The target is a bacterial glycosyltransferase, or possibly one domain of it.

Target sequence: LPQTQVLPEVDLVITHGGNNTVTESLFFGKPMVVLPIFWDQHDNARRIDETGFGIRLDTYSHGAEELRGAIAGLLDDGALADRLARVSRRLQAAPGTERAADLIERAAGG

The starting design is a 70-residue minibinder: PSPRARRAAARGRRPLSPEDTPHLLKPLRGMMELGLPPAIMRAFIAEIEEQDPEAAAEFYRVLRRYLAAQ

The two are predicted to dock like this:
Amino acid sequence: LPQTQVLPEVDLVITHGGNNTVTESLFFGKPMVVLPIFWDQHDNARRIDETGFGIRLDTYSHGAEELRGAIAGLLDDGALADRLARVSRRLQAAPGTERAADLIERAAGG
Amino acid sequence: PSPRARRAAARGRRPLSPEDTPHLLKPLRGMMELGLPPAIMRAFIAEIEEQDPEAAAEFYRVLRRYLAAQ
């Protein structure tokens, strides 16, 4: 199934940090656990973690309880849910006016 | 190394290979151990499929087997 059909159905995304998935997760207002594999995914993972839109874990060495804690922390964070909802509403209200890639850059800066 | 692999390494990426599959199955198995909704696991695999459709086939097979055993 395409991600655009699946993402609205989930409360959280577990991702490697690819640009498409990160931008679509923000578009649908979903917090992220990021498990980077490659250099550019590491940059996205750092930015997502620093801005609080998600949590970076070590892709290969994290334990299941570490994953559970990250998920619970993201899902229980009401302030984050409000931030994500505001970003999502803006992106959905003006598609093509403000590109998701630009939002990633502002989030990394903020 | 192939020209494709050299270009990916220069950008800080490399193509997924069959040798990567066992390592990438670890996060998927963790999600299964935690009993996460299948939609989360499907989205995870769909991202892998975007990079390497052949690699994703093994992940979908593992997910299908897991779901059949529930």

The site on the target combines a hydrophobic surface (Val10, Ile14, Leu35, Leu67, Ile71), a polar stretch from Thr15 to Thr21, and loops bearing Phe38 and Tyr60. The binder meets it mainly through helices 2 and 3. Every structure and outcome here is a prediction, and none rests on a binding measurement. Each mutant is built on the best design so far, called the template, and compared with it.

What does Ala55→Gly do in binder helix 4?

Result: The modelled interface deteriorates. Ala55 has no lasting contact with the target, and the mutant cannot be placed reliably, so contacts do not explain the loss. Flexible glycine may destabilize the helix.

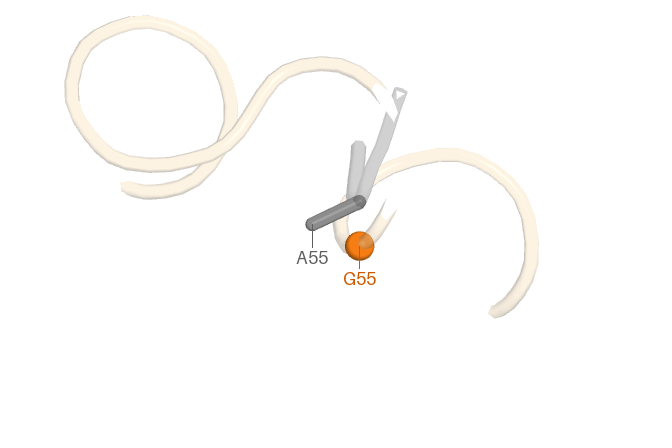
Ala55→Gly, with the old side chain gray and the new one orange; target residues, blue in close-ups, are too distant to appear here. Each close-up shows one of several predicted models, with close polar atoms joined by dashes; the text counts only contacts that most of the models share.

How does the binder fare with Glu19→Tyr/Glu50→Gln?

Result: The modelled interface deteriorates, and the template stays. In the binder, loop residue Glu19 has no regular partner, while Glu50 in helix 3 grazes target Gln3 and Asn20. The mutant has no dependable pose, and neither replacement can be singled out, although each removes a negative charge.

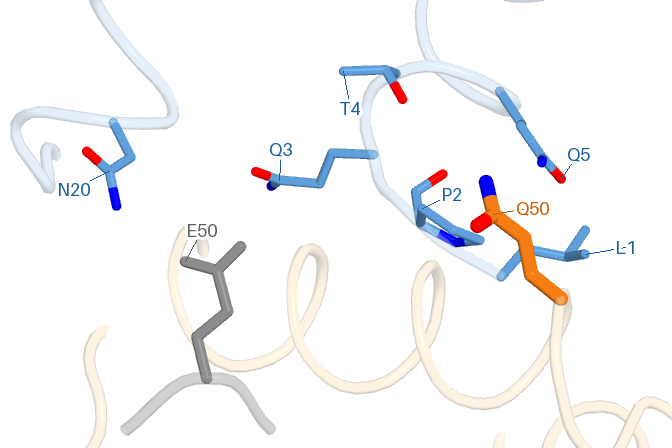
Glu50→Gln laid onto the template's pose, near target Gln3 and Asn20.

What happens with Ala57→Glu in helix 4?

Result: The modelled interface is essentially unchanged. Neither side chain keeps contact with the target, so the added charge probably sits away from the site. The template retains alanine.

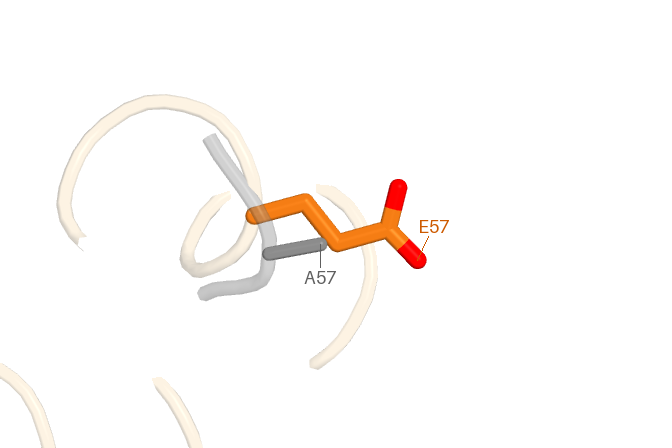
Ala57→Glu, with no target residue near enough to draw.

What follows from Gly30→Leu in helix 2?

Result: The modelled interface deteriorates sharply. Binder Gly30 just brushes target Leu67, and with leucine the binder finds no convincing placement. A bulky side chain may not fit where the helix passes the target.

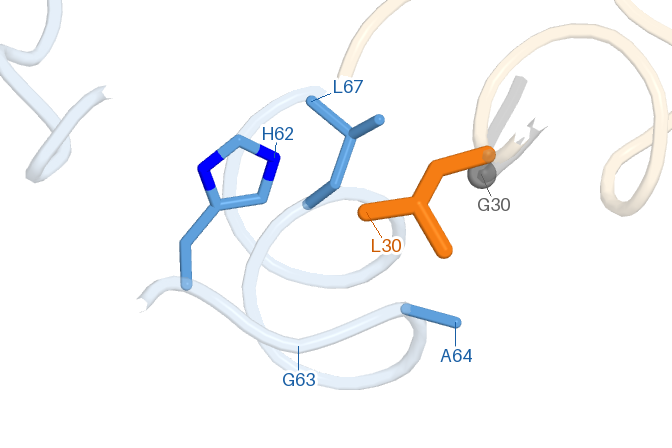
Gly30→Leu beside target His62, Ala64 and Leu67.

What is the effect of Glu33→Arg/Ala43→Val?

Result: The modelled interface improves, and this mutant becomes the template. In helix 3, binder Ala43 only skims target Val6, whereas valine rests against both Val6 and Leu7. Position 33 in helix 2 touches target Ala64 lightly with either side chain, and binder Leu34 loses its packing on that alanine. Fuller hydrophobic contact at position 43 is a plausible cause, but neither replacement is tested alone.

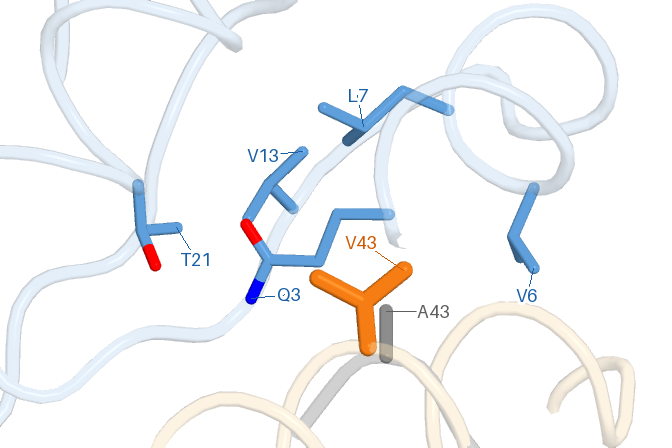
Ala43→Val with target Gln3, Val6 and Leu7.

How does Ala46→Thr/Gln51→Leu in helix 3 compare?

Result: The modelled interface deteriorates severely. Binder Ala46 lies at the edge of contact with target Gln3, as does binder Gln51 with target Phe38, and the mutant has no trustworthy pose. Such light contacts explain little. Threonine's weaker preference for helices or the loss of a polar side chain could contribute.

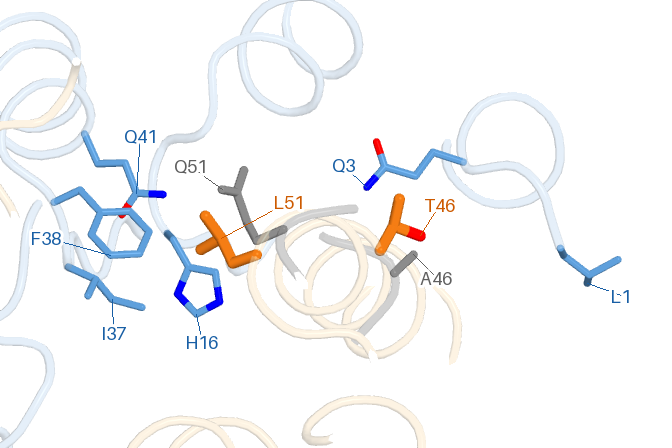
Ala46→Thr/Gln51→Leu laid onto the template's pose, with target Gln3, His16 and Phe38.

What comes of Leu34→Gln/Phe44→Leu?

Result: There is a large deterioration in the modelled interface. Binder Leu34 in helix 2 lies against target Leu67 and Arg68, and binder Phe44 in helix 3 against target Ile14 and His16. With the first made polar and the second smaller, no reliable complex emerges. Lost hydrophobic packing is the likely reason, though each replacement's share is unknown.

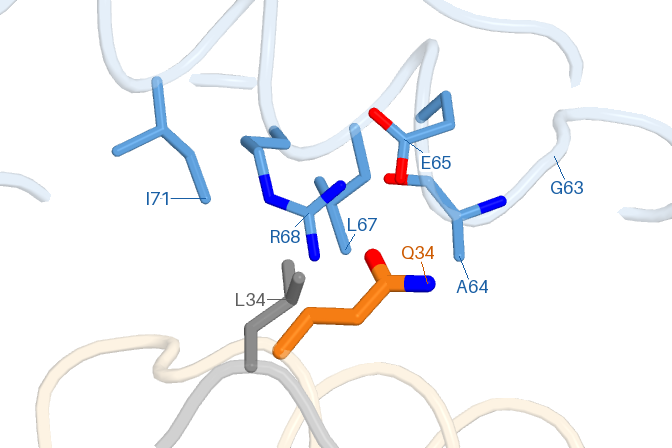
Leu34→Gln laid onto the template's pose, among target Leu67, Arg68 and Ile71.

What does Glu19→Tyr do by itself?

Result: The modelled interface improves, and the replacement is carried forward. Where glutamate has no steady partner, tyrosine packs against target Ile37 and Phe38, while binder Leu16 gives up its contact with Phe38. An aromatic ring probably suits this nonpolar loop better than a carboxylate does. This casts suspicion on Glu50→Gln in the earlier pair, although the template has since changed.

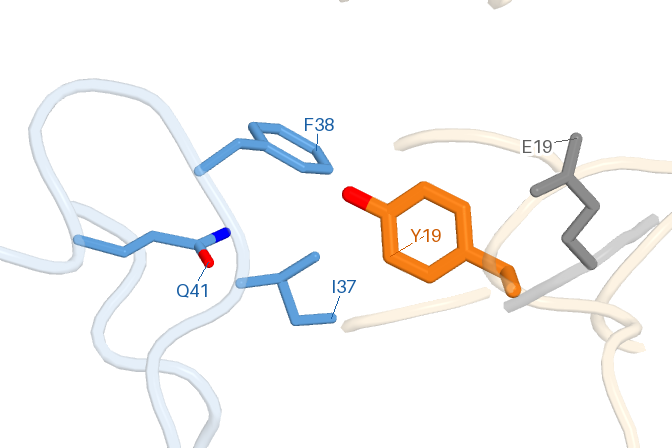
Glu19→Tyr near target Ile37, Phe38 and Gln41, with the previous binder laid onto the new pose.

How does helix 2 respond to Pro27→Asn/Gly30→Leu?

Result: The modelled interface deteriorates greatly. In the template, Pro27 sits against target Leu35 and His62, and Gly30 has no persistent contact. The mutant's placement is uncertain. Leucine at position 30 has already proved harmful alone, so it may be enough to explain the loss.

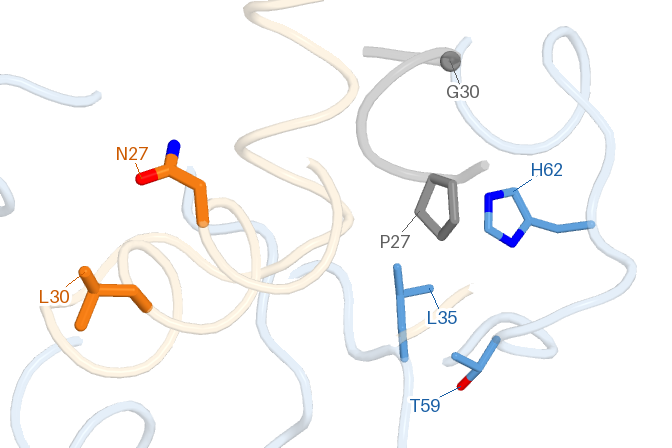
Pro27→Asn/Gly30→Leu laid onto the template's pose, by target Leu35, Thr59 and His62.

What about Gln51→Asn/Ala55→Gly?

Result: The modelled interface deteriorates steeply. Neither binder residue holds a steady contact in the template, and the mutant lacks a credible pose, so contacts offer no explanation. Both new residues favor helices less than the old ones, which might unsettle helices 3 and 4.

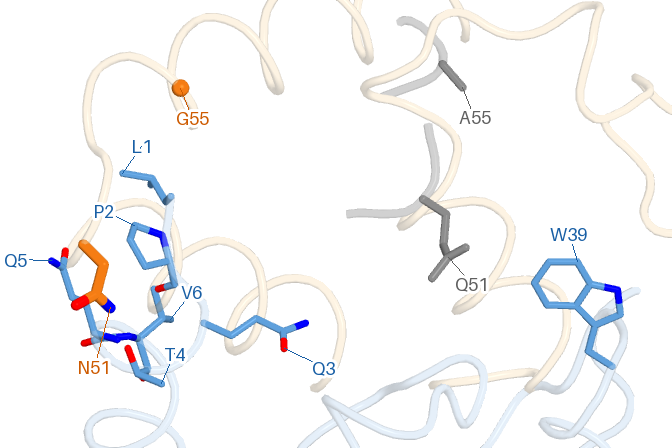
Gln51→Asn/Ala55→Gly laid onto the template's pose, with target Leu1 through Val6 and Trp39.

And Gln51→Asn alone?

Result: Here too the modelled interface deteriorates sharply. Shortening this side chain by one carbon leaves the binder without a reliable placement, even though Gln51 has no regular target partner. Its role may lie in supporting helix 3, which the contacts cannot confirm.

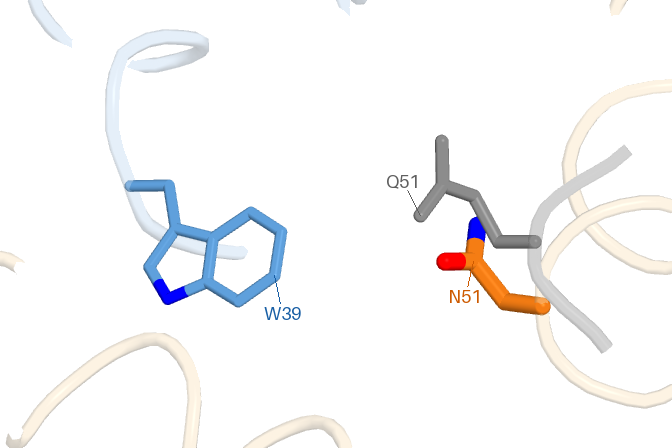
Gln51→Asn laid onto the template's pose, with target Trp39.

What does Gly30→Leu do in the present template?

Result: The modelled interface deteriorates by a wide margin. Neither glycine nor leucine keeps a target contact, but the binder shifts. Its Tyr19 leaves target Ile37, its Lys26 loses the hydrogen bond to the backbone of target Tyr60, and its Glu47 loses the one to target Thr21. The added bulk seems incompatible with the original seating of helix 2.

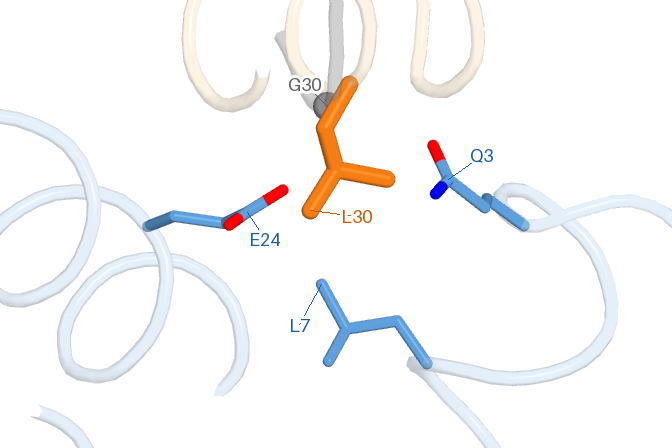
Gly30→Leu with target Gln3, Leu7 and Glu24, the previous binder laid onto the new pose.

What happens with Leu24→Val/Pro27→Asn in helix 2?

Result: The modelled interface improves greatly, and both replacements enter the template. Binder Leu24 packs against target Ile37 and Tyr60, while the smaller valine only grazes His16 and Ile37. Binder Asn27 keeps proline's contact with target Leu35, drops the one with His62, and donates a hydrogen bond to the backbone of Thr59, which proline cannot do.

Elsewhere, binder Arg14 gains packing on target Phe38 and a salt bridge with Asp40. Binder Tyr19 moves from target Ile37 and Phe38 to Tyr60, and binder Glu50 stops packing on target Asn20. The new hydrogen bond and the reduced bulk may let the helix settle more favorably, but the credit cannot be divided. Gly30→Leu now looks more clearly responsible for the earlier loss alongside Pro27→Asn.

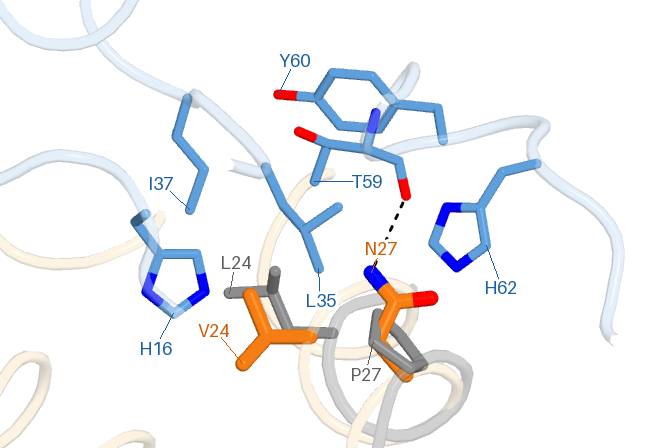
Leu24→Val/Pro27→Asn with target His16, Leu35, Ile37, Thr59 and Tyr60.

How does Lys26→Ile/Leu34→Asp fare in the same helix?

Result: The modelled interface deteriorates severely. Binder Lys26 hydrogen-bonds to the backbone of target Tyr60, and binder Leu34 covers target Leu67 and Arg68. The mutant yields no dependable pose. Isoleucine's side chain cannot form that bond, and aspartate brings charge to a spot suited to nonpolar packing, so either could be at fault.

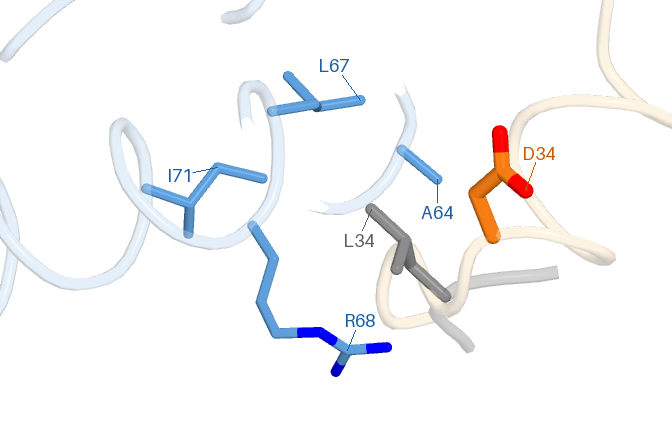
Leu34→Asp laid onto the template's pose, near target Ala64, Leu67, Arg68 and Ile71.

What does Ile40→Val/Ile48→His do in helix 3?

Result: A large deterioration of the modelled interface follows. Binder Ile40 nestles against target Val10 and Ile14, and binder Ile48 against target His16, whereas the mutant cannot be positioned with confidence. Trimming one side chain and making the other polar probably weakens this packing, though their separate effects are unknown.

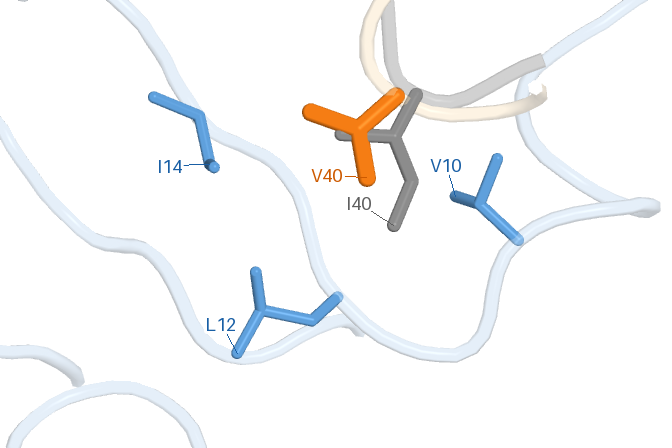
Ile40→Val laid onto the template's pose, with target Val10, Leu12 and Ile14.

What is the effect of Val43→Ile?

Result: The modelled interface deteriorates sharply. Isoleucine keeps valine's contacts with target Val6 and Leu7 and also reaches Val10, but the backbone hydrogen bond from position 43 to target Gln3 disappears and the binder shifts. Binder Arg14 parts from target Phe38 and Asp40, and binder Tyr19 from target Tyr60. The extra carbon appears to gain local packing at the expense of the overall fit.

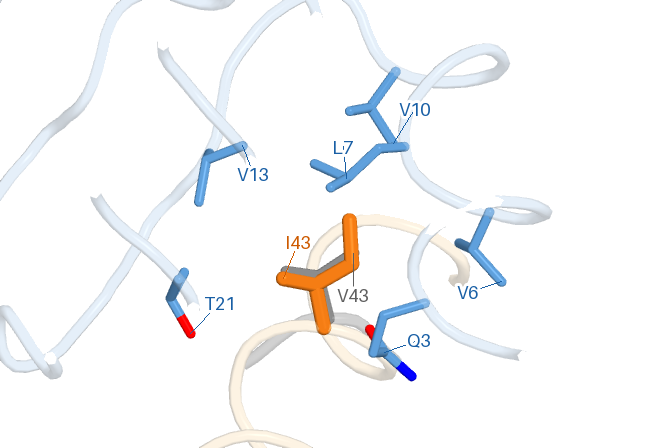
Val43→Ile among target Gln3, Val6, Leu7 and Val10.

The best design carries Glu19→Tyr/Leu24→Val/Pro27→Asn/Glu33→Arg/Ala43→Val. Its interface is predicted with confidence and is much improved over the start.

Final sequence: PSPRARRAAARGRRPLSPYDTPHVLKNLRGMMRLGLPPAIMRVFIAEIEEQDPEAAAEFYRVLRRYLAAQ

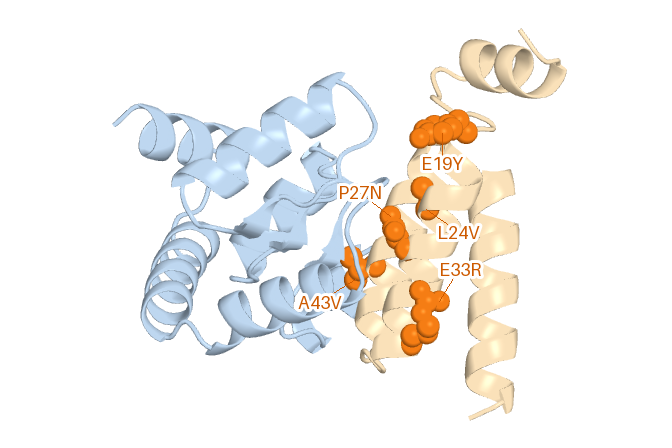
The final complex, with the target pale blue, the binder pale orange and the side chains that differ from the start as orange spheres.

Against this target, the predictions favor a hydrophobic binder face. Met31, Ile40 and Phe44 gather around target Ile14, Leu34 and Leu36 meet the target helix bearing Leu67 and Ile71, and Ile48 rests on target His16. At binder position 43, valine appears large enough to reach target Val6 and Leu7 without displacing the binder.

They also favor well-placed polar groups. Binder Glu47 hydrogen-bonds to target Thr15, His16, Gly18 and Thr21. Binder Lys26 and Asn27 engage the target backbone at Tyr60 and Thr59, and binder Arg14 pairs with target Asp40. Around target Tyr60, the binder supplies the rings of Tyr19 and His23 and a hydrogen bond from Asp20.

The predictions disfavor leucine at binder position 30, isoleucine at 43, asparagine at 51 and glycine at 55, even though most of these positions make little direct contact. Polar replacements for Leu34 and smaller side chains at 40 or 44 also look unfavorable, but that evidence comes only from paired replacements.